Residue replacements in a minibinder against the slr1659 superfamily regulator

The binder covers a surface on the target where helices and loops meet, and where nonpolar side chains lie among serines and basic residues. The target is the slr1659 superfamily regulator from Cyanophyceae, and the sequence used may be a single domain of it. Structures and binding outcomes alike are computed here; nothing has been measured at the bench.

Target sequence: MKSDIVGEDYRILYDEQGNTVAFYGELSLSGSKDYEPIKQLLEEATSEELEQFTLDLKELYFLNSSGISMLSKFVIGMRKSDTQLIVIGSEEIPWQKKSLSNLQKFLPSLQLVMEASEETS

Starting binder sequence: SSSLSEDEIEQLILMIEVFAQFIKIQYELYKESGNDDAYEFLIEQMKNFEKDLAEWFEELKKNSQN

Co-folded model of the target and the binder:
Amino acid sequence: MKSDIVGEDYRILYDEQGNTVAFYGELSLSGSKDYEPIKQLLEEATSEELEQFTLDLKELYFLNSSGISMLSKFVIGMRKSDTQLIVIGSEEIPWQKKSLSNLQKFLPSLQLVMEASEETS
Amino acid sequence: SSSLSEDEIEQLILMIEVFAQFIKIQYELYKESGNDDAYEFLIEQMKNFEKDLAEWFEELKKNSQN
């Protein structure tokens, strides 16, 4: 199954072999209805019971409020599954550290991995 | 309505918390990018959030009634 979603300023790529969906670019869709295809992709990617699933956000530089709402709904939906949800984010993207850590309130088992930029040089 | 559980209400309240933090960050980024229409930006975000929250509330009600 191939379900990549490509828009003008964003890409969402599904790596079925790695059980990973990766978001790239800037997501600013008008409302929750426009996000439904993306939410559907995430739900289809996790529709079978997996040991783990990775949501890779480290290249998602902008996300609007309807986008965070969509992610929140997806994370809540994962409560029904034994799948280990791994979220990868970037320390360099200011919206992610606080917003992604708040997702753990919906799903305490969520593993958040924040990638740092360079070390001191 | 009497159809939402305490857990479902808590989910909606947590969404409000996530939204508020998220919009605070987005507003700071909006200012830094040189945009000066912050009022219109914030109003648009609030309109979208109100619609999204209302839709989620209705989804929770529909699932609870079954």

Three regions of the target matter at the outset. One is a nonpolar patch around I76 and F106, bordered by the basic residues K73, R79 and K105. The second lies around F62, L63, I68 and W95. The third is a run of serines, S32, S65 and S66, that offers hydrogen-bonding groups. The binder, a minibinder of 66 residues, lays its first helix along the two nonpolar regions, while its second helix reaches the serines and K73. In each trial the modified binder is compared with the template, meaning the best design so far. The first template is the starting design.

Trial 1. The replacement is Q45F, on the binder's second helix. The Q45F variant is scored against the template, and its predicted binding is judged worse. In the template, binder Q45 hydrogen-bonds to target S65. The model does not settle on a position for F45, so no new contact can be read. A phenylalanine side chain cannot hydrogen-bond as glutamine does, which probably leaves S65 without its partner. The template is unchanged.

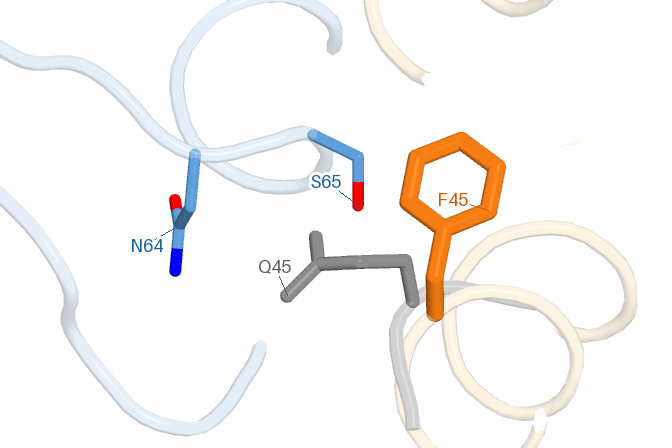
Close-up of Q45F near target residues N64 and S65, with the old side chain in gray, the new one in orange and the target's residues in blue. In every panel, a dashed line is a polar contact in that particular model; the description keeps to bonds found in a majority of the models.

Trial 2. The replacement is W56V, near the end of the binder's second helix. Once W56V is in the sequence, affinity is predicted to be lower. Binder W56 rests against K73 and I76 of the target, and the placement of V56 is uncertain. Valine is much smaller and has no aromatic ring, so it likely covers less of this patch. W56 stays in the template.

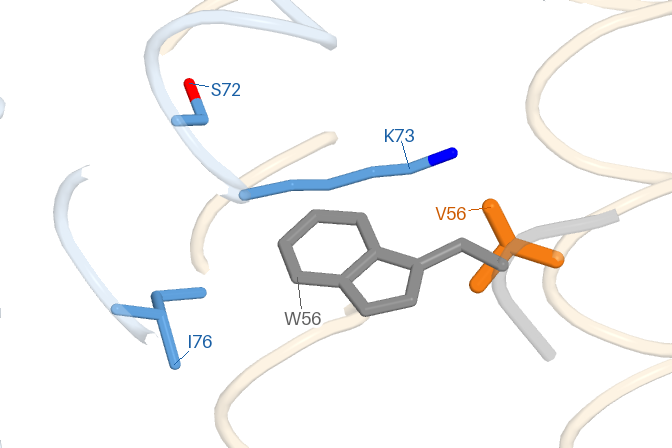
Close-up of W56V near target residues S72, K73 and I76.

Trial 3. The replacement is Q21R, on the binder's first helix. The Q21R variant is expected to show binding on par with the template. Binder Q21 hydrogen-bonds to target N102. R21 instead lies close to target K105, which carries the same positive charge, while the backbone of binder Q45 gains a hydrogen bond to S65. The gain may offset the loss, though the contacts do not prove it. The replacement is not carried forward.

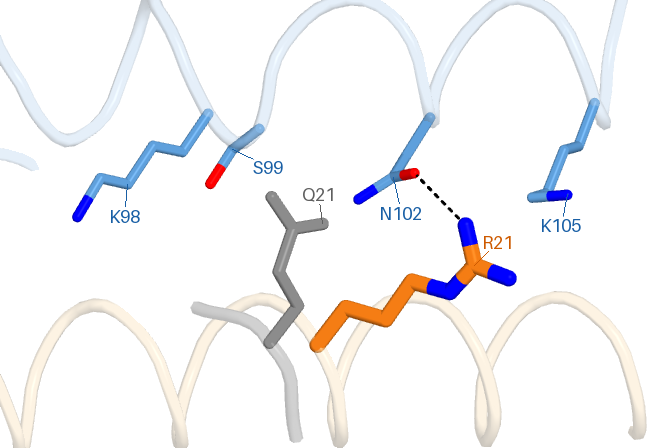
Close-up of Q21R near target residues K98, S99, N102 and K105.

Trial 4. The replacement is Q11M, on the binder's first helix. The Q11M variant is set against the template, and its computed binding to the target is found to be superior. Binder Q11 touches only I76 of the target, whereas M11 reaches I76, R79 and F106. Binder Q45 also gains contact with S65. Methionine is nonpolar and flexible, which plausibly suits I76 and F106 better than a polar amide does. Q11M enters the template.

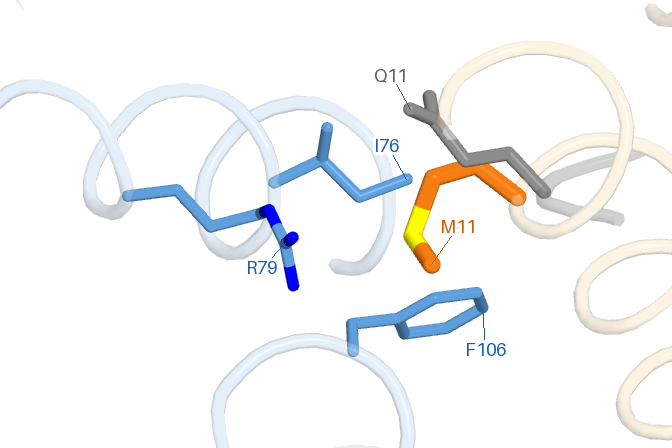
Close-up of Q11M near target residues I76, R79 and F106.

Trial 5. The replacement is D52G, on the binder's second helix. With D52G in place, predicted binding to the target is weaker than for the template. The side chain of binder D52 hydrogen-bonds to the backbone of target S32 and to S66. Glycine has no side chain to make either bond, and this is the likely reason for the drop; the model is also unsure how G52 sits. D52 is retained.

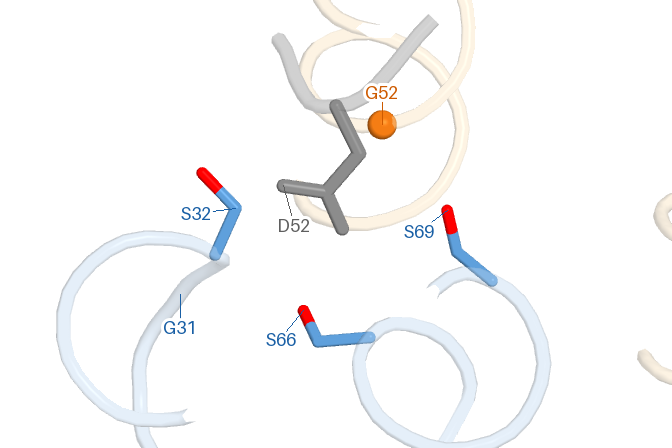
Close-up of D52G near target residues G31, S32, S66 and S69.

Trial 6. The replacement is E55N, one helical turn or so beyond position 52 on the binder's second helix. The E55N variant is scored against the template, and its predicted binding is judged worse. Binder E55 hydrogen-bonds to target S32, while N55 has no dependable placement. Asparagine can hydrogen-bond too, but it is shorter and uncharged, so it may fail to reach the serine. E55 is retained.

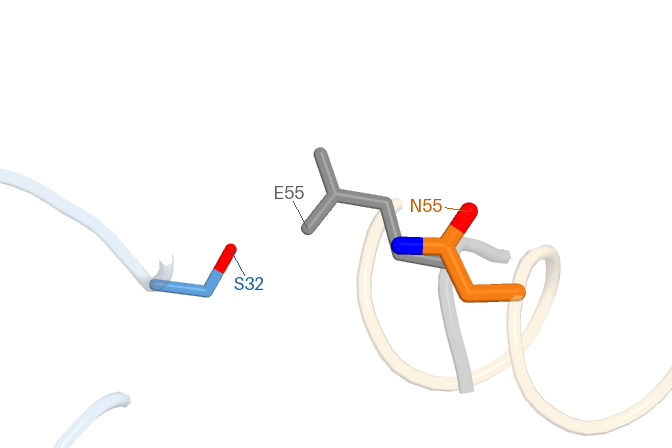
Close-up of E55N near target residue S32.

Trial 7. Two replacements are made together: L14S on the binder's first helix and D52S on its second. Once L14S and D52S are in the sequence, affinity is predicted to be far lower. Binder L14 lies against K105 and F106 of the target, and D52 bonds to S32 and S66 as before. Neither serine is confidently placed. A small polar side chain at position 14 probably gives up nonpolar contact with F106, but the pair does not show how the cost divides. The template is unchanged.

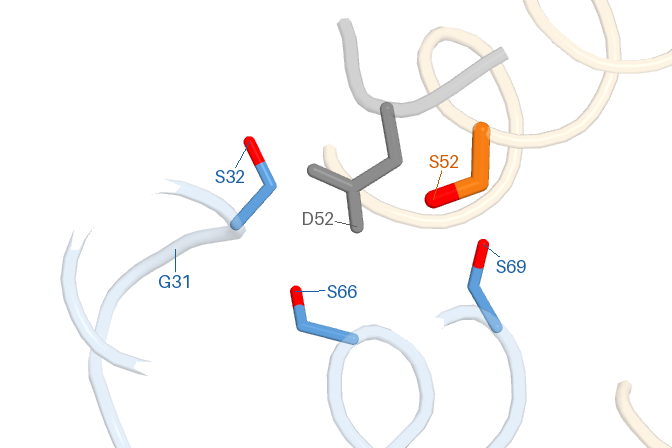
Close-up of D52S near target residues G31, S32, S66 and S69.

Trial 8. Two replacements are made together: L14F on the binder's first helix and Q45L on its second. The variant with L14F and Q45L is expected to show much weaker binding than the template. L14 again covers K105 and F106, while the side chain of Q45 hydrogen-bonds to both the backbone and the side chain of target S65. Neither new residue has a reliable position. Leucine cannot form the hydrogen bonds of Q45, a likely part of the loss, though the share due to L14F is unknown. Neither replacement is kept.

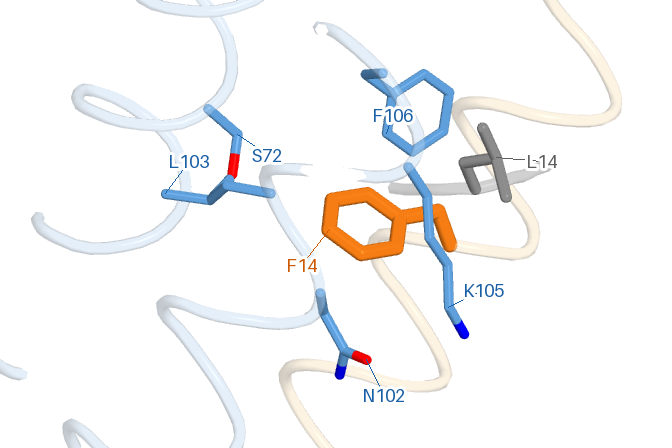
Close-up of L14F near target residues S72, N102, L103, K105 and F106.

Trial 9. The replacement is F19G, midway along the binder's first helix. The F19G variant is set against the template, and its computed binding to the target is found to be far superior. Binder F19 touches S65 of the target. G19 makes no lasting contact, and binder I23 takes up contact with S65 instead. Removing the bulky ring may relieve crowding near this small polar residue. Even so, the contacts do not account for so large a gain, particularly as glycine tends to loosen helices. F19G joins Q11M in the template.

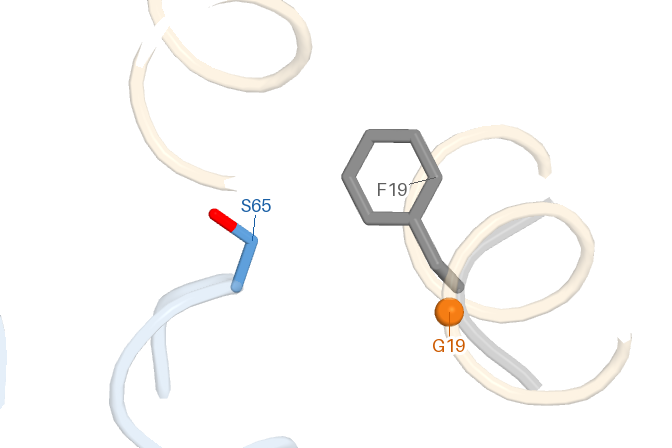
Close-up of F19G near target residue S65.

Trial 10. The replacement is M11H, at the position changed earlier to methionine. With M11H in place, predicted binding to the target is far weaker than for the template. Binder M11 lies against I76 and R79 of the target, and the model gives H11 no trustworthy position. Histidine is more polar than methionine, so it is probably a poorer match for nonpolar I76. M11 stays.

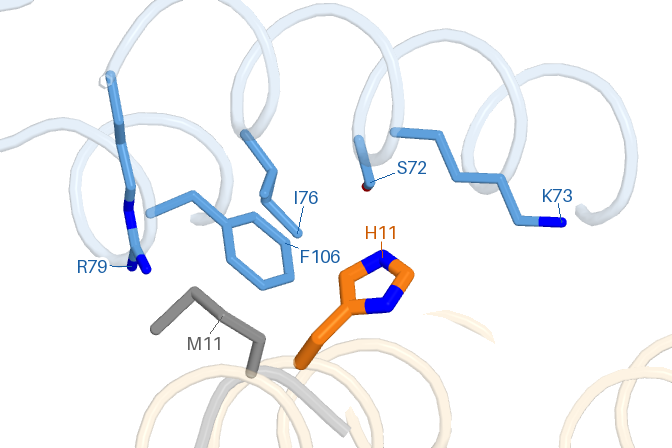
Close-up of M11H near target residues S72, K73, I76, R79 and F106.

Trial 11. Two replacements are made together on the binder's first helix: L14Q and I25P. The variant with L14Q and I25P is scored against the template, and its predicted binding is judged far worse. L14 covers K105 and F106 of the target, and I25 covers W95 and K98. Both new residues are left without a clear placement. Proline commonly disrupts a helix, which may disturb the whole binding face, but the effect of L14Q cannot be separated from it. The template is unchanged.

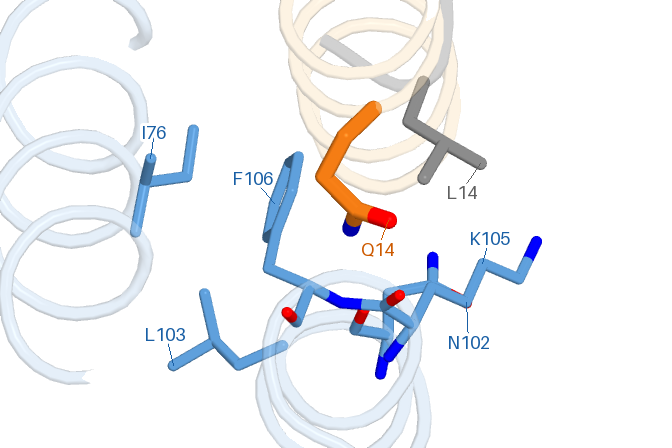
Close-up of L14Q, with the variant laid onto the earlier design's pose, near target residues I76, N102, L103, K105 and F106.

Trial 12. Two replacements are made together on the binder's first helix: M11Q and F22A. Once M11Q and F22A are in the sequence, affinity is predicted to be far lower. Q11 only grazes I76, R79 and F106 of the target. F22 spans L63, N64, S65, I68, W95 and S99, whereas A22 keeps only I68. Binder Q26 gains contact with F62, and N48 gains a hydrogen bond to the backbone of S30, without rescuing the design. Alanine is probably too small to fill the place of the ring, though both changes may contribute. Neither is carried forward.

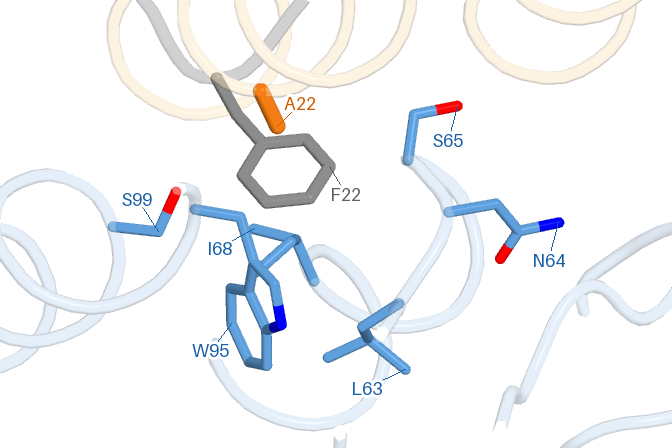
Close-up of F22A near target residues L63, N64, S65, I68, W95 and S99.

Trial 13. Two replacements are made together on the binder's first helix: M15F and Q21S. The variant with M15F and Q21S is expected to show stronger binding than the template. M15 touches S72 of the target, while F15 reaches S69, S72 and F106. S21 preserves the hydrogen bond to N102, and binder M11 regains contact with F106. The larger aromatic side chain at position 15 may strengthen the nonpolar cluster around F106, but the trial does not isolate it. Both replacements enter the template.

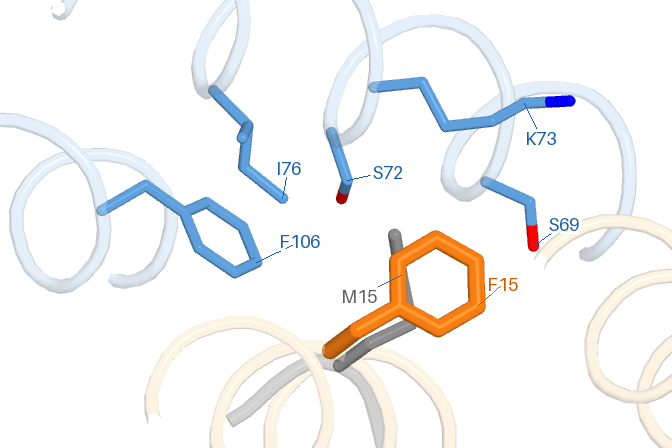
Close-up of M15F near target residues S69, S72, K73, I76 and F106.

Trial 14. The replacement is M11Q, now tried alone. The M11Q variant is set against the template, and its computed binding to the target is found to be inferior. Binder M11 touches I76, R79 and F106 of the target, but Q11 holds only I76. Binder F15 gains contact with K73. The polar amide is likely less at home beside I76 and F106 than methionine is. M11 stays.

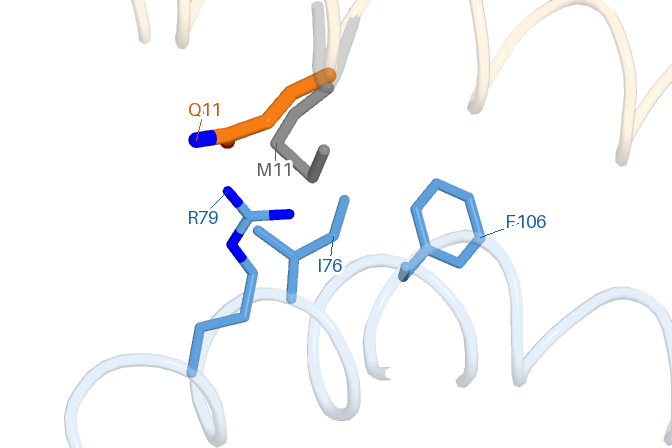
Close-up of M11Q near target residues I76, R79 and F106.

Trial 15. The replacement is W56D, on the binder's second helix. With W56D in place, predicted binding to the target is far weaker than for the template. W56 covers K73 and I76 of the target; D56 forms a salt bridge with K73, and binder F15 moves into contact with both residues. Elsewhere, binder D7 loses its salt bridge with R79, and M11 loses R79 and F106. The new charge pair apparently does not make up for losing the large aromatic side chain. W56 stays.

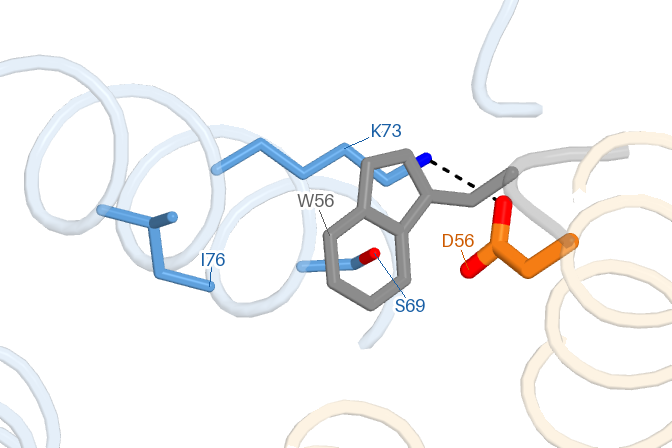
Close-up of W56D near target residues S69, K73 and I76.

Trial 16. The replacement is Q45E, on the binder's second helix. The Q45E variant is scored against the template, and its predicted binding is judged equivalent. The side chain of E45 keeps the hydrogen bonds to the backbone and side chain of target S65. Contact with N64 and the bond from the binder's own backbone at this position are lost. Glutamate is about as long as glutamine and can also hydrogen-bond, which may be why the change is tolerated. The template keeps Q45.

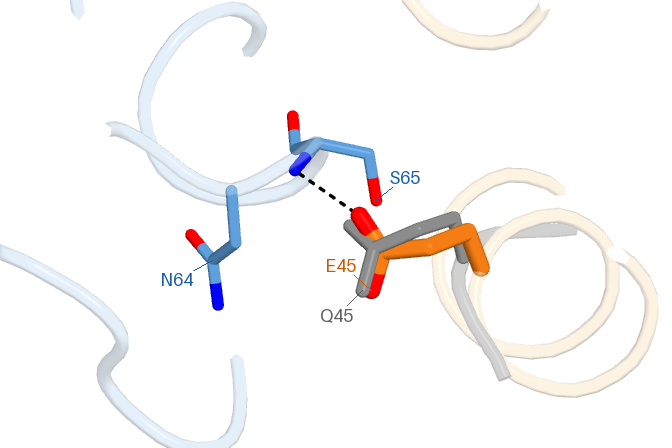
Close-up of Q45E near target residues N64 and S65.

Trial 17. The replacement is E17R, on the binder's first helix. Once E17R is in the sequence, affinity is predicted to be about unchanged. Binder E17 forms a salt bridge with target K105, while R17 makes no lasting contact. Reversing the charge removes that attraction, yet costs nothing noticeable, so the salt bridge probably contributes little here. The template keeps E17.

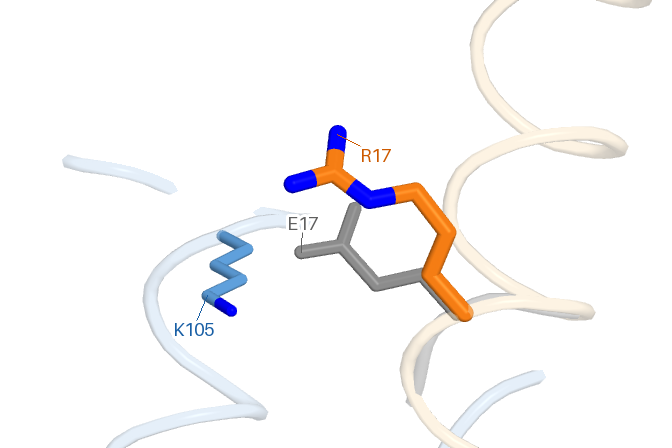
Close-up of E17R near target residue K105.

Trial 18. Two replacements are made together on the binder's first helix: E6A and F22H. The variant with E6A and F22H is expected to show stronger binding than the template. Position 6 has no steady target contact before or after. F22 covers L63, N64, S65, I68, W95 and S99 of the target. H22 still covers I68, W95 and S99, and adds hydrogen bonds to S99 and to the backbone of L63. Binder Q26 gains contact with F62 and W95. Histidine is both aromatic and polar, which may suit this mixed site, although E6A could also contribute. Both replacements enter the template.

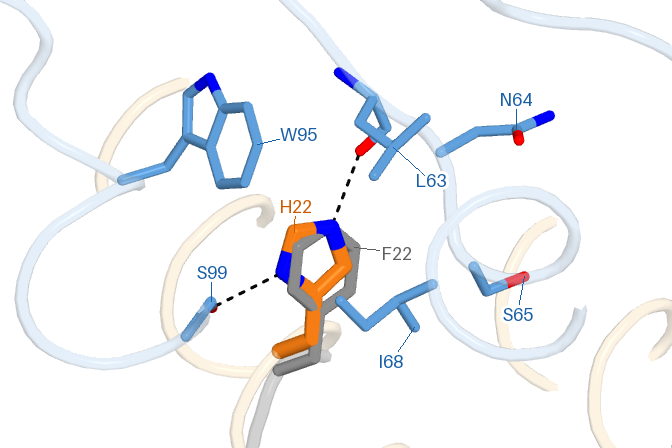
Close-up of F22H near target residues L63, N64, S65, I68, W95 and S99.

Trial 19. Two replacements are made together on the binder's second helix: N48A and S64N. The variant with N48A and S64N is set against the template, and its computed binding to the target is found to be indistinguishable. N48 has only marginal contact with S30, S65 and S66 of the target, and A48 keeps a little of it at S65 and S66. Position 64 touches nothing steadily in either form. The hydrogen bond from binder E55 to S32 disappears, with no evident penalty. Both positions are probably peripheral to binding. Neither replacement is carried forward.

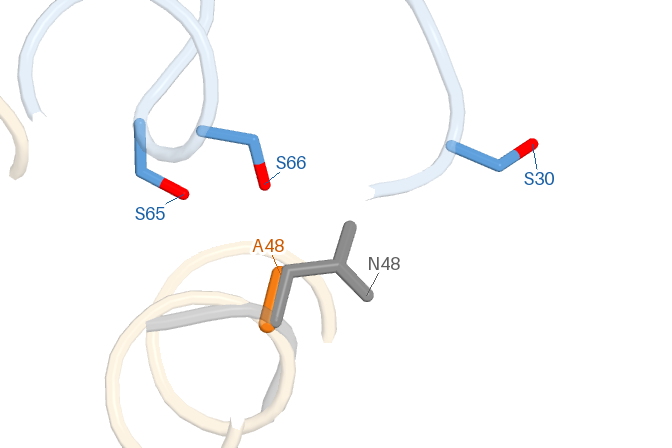
Close-up of N48A near target residues S30, S65 and S66.

The best design overall is therefore the template set in trial 18. It differs from the starting design by E6A, Q11M, M15F, F19G, Q21S and F22H, and its predicted binding is far stronger than that of the start.

Final binder sequence: SSSLSADEIEMLILFIEVGASHIKIQYELYKESGNDDAYEFLIEQMKNFEKDLAEWFEELKKNSQN

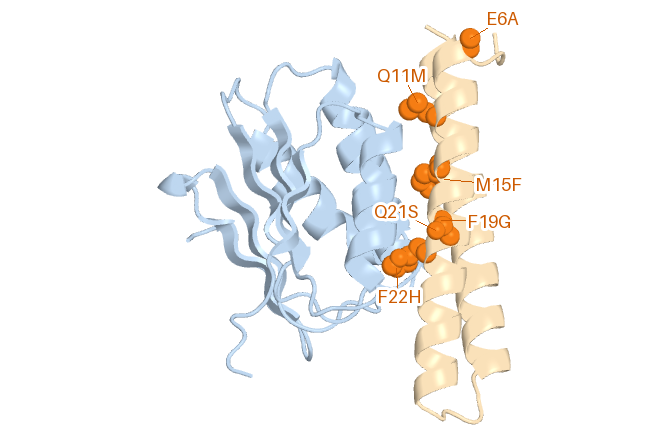
The whole final complex, with the target in pale blue, the binder in pale orange and the side chains that differ from the start shown as orange spheres.

What this target wants from a binder, as far as the predictions go, is a nonpolar first helix with a few well-placed polar groups, and a second helix that hydrogen-bonds to the serines.

Around I76 and F106, the predictions favor methionine at binder position 11: glutamine is weaker in both direct comparisons, and histidine is far weaker. Leucine at position 14 looks worth keeping, since serine, phenylalanine and glutamine all appear in much weaker variants, but each was paired with another change. Phenylalanine at 15 is favored only in company with Q21S. Tryptophan at 56 is better supported, because both valine and aspartate weaken predicted binding when tried alone.

Around L63, I68, W95 and S99, position 22 seems to want an aromatic side chain, preferably one that can also hydrogen-bond. Histidine does well and alanine poorly, though neither was tested alone. Glycine at 19 is strongly favored over phenylalanine, for reasons the contacts leave largely open. Proline at 25 is best avoided, with the caution that it was tested alongside L14Q.

Facing S32, S65 and S66, the predictions favor side chains that can hydrogen-bond: glutamine or glutamate at 45, and aspartate at 52. Glutamate at 55 is preferred to asparagine, although its bond to S32 can vanish without a predicted cost. Positions 17 and 21 are more forgiving, as are 48 and 64 when changed together. The main things to avoid are nonpolar replacements at 45, loss of the side chain at 52, and trading the broad nonpolar contacts at 11 and 56 for polarity or charge.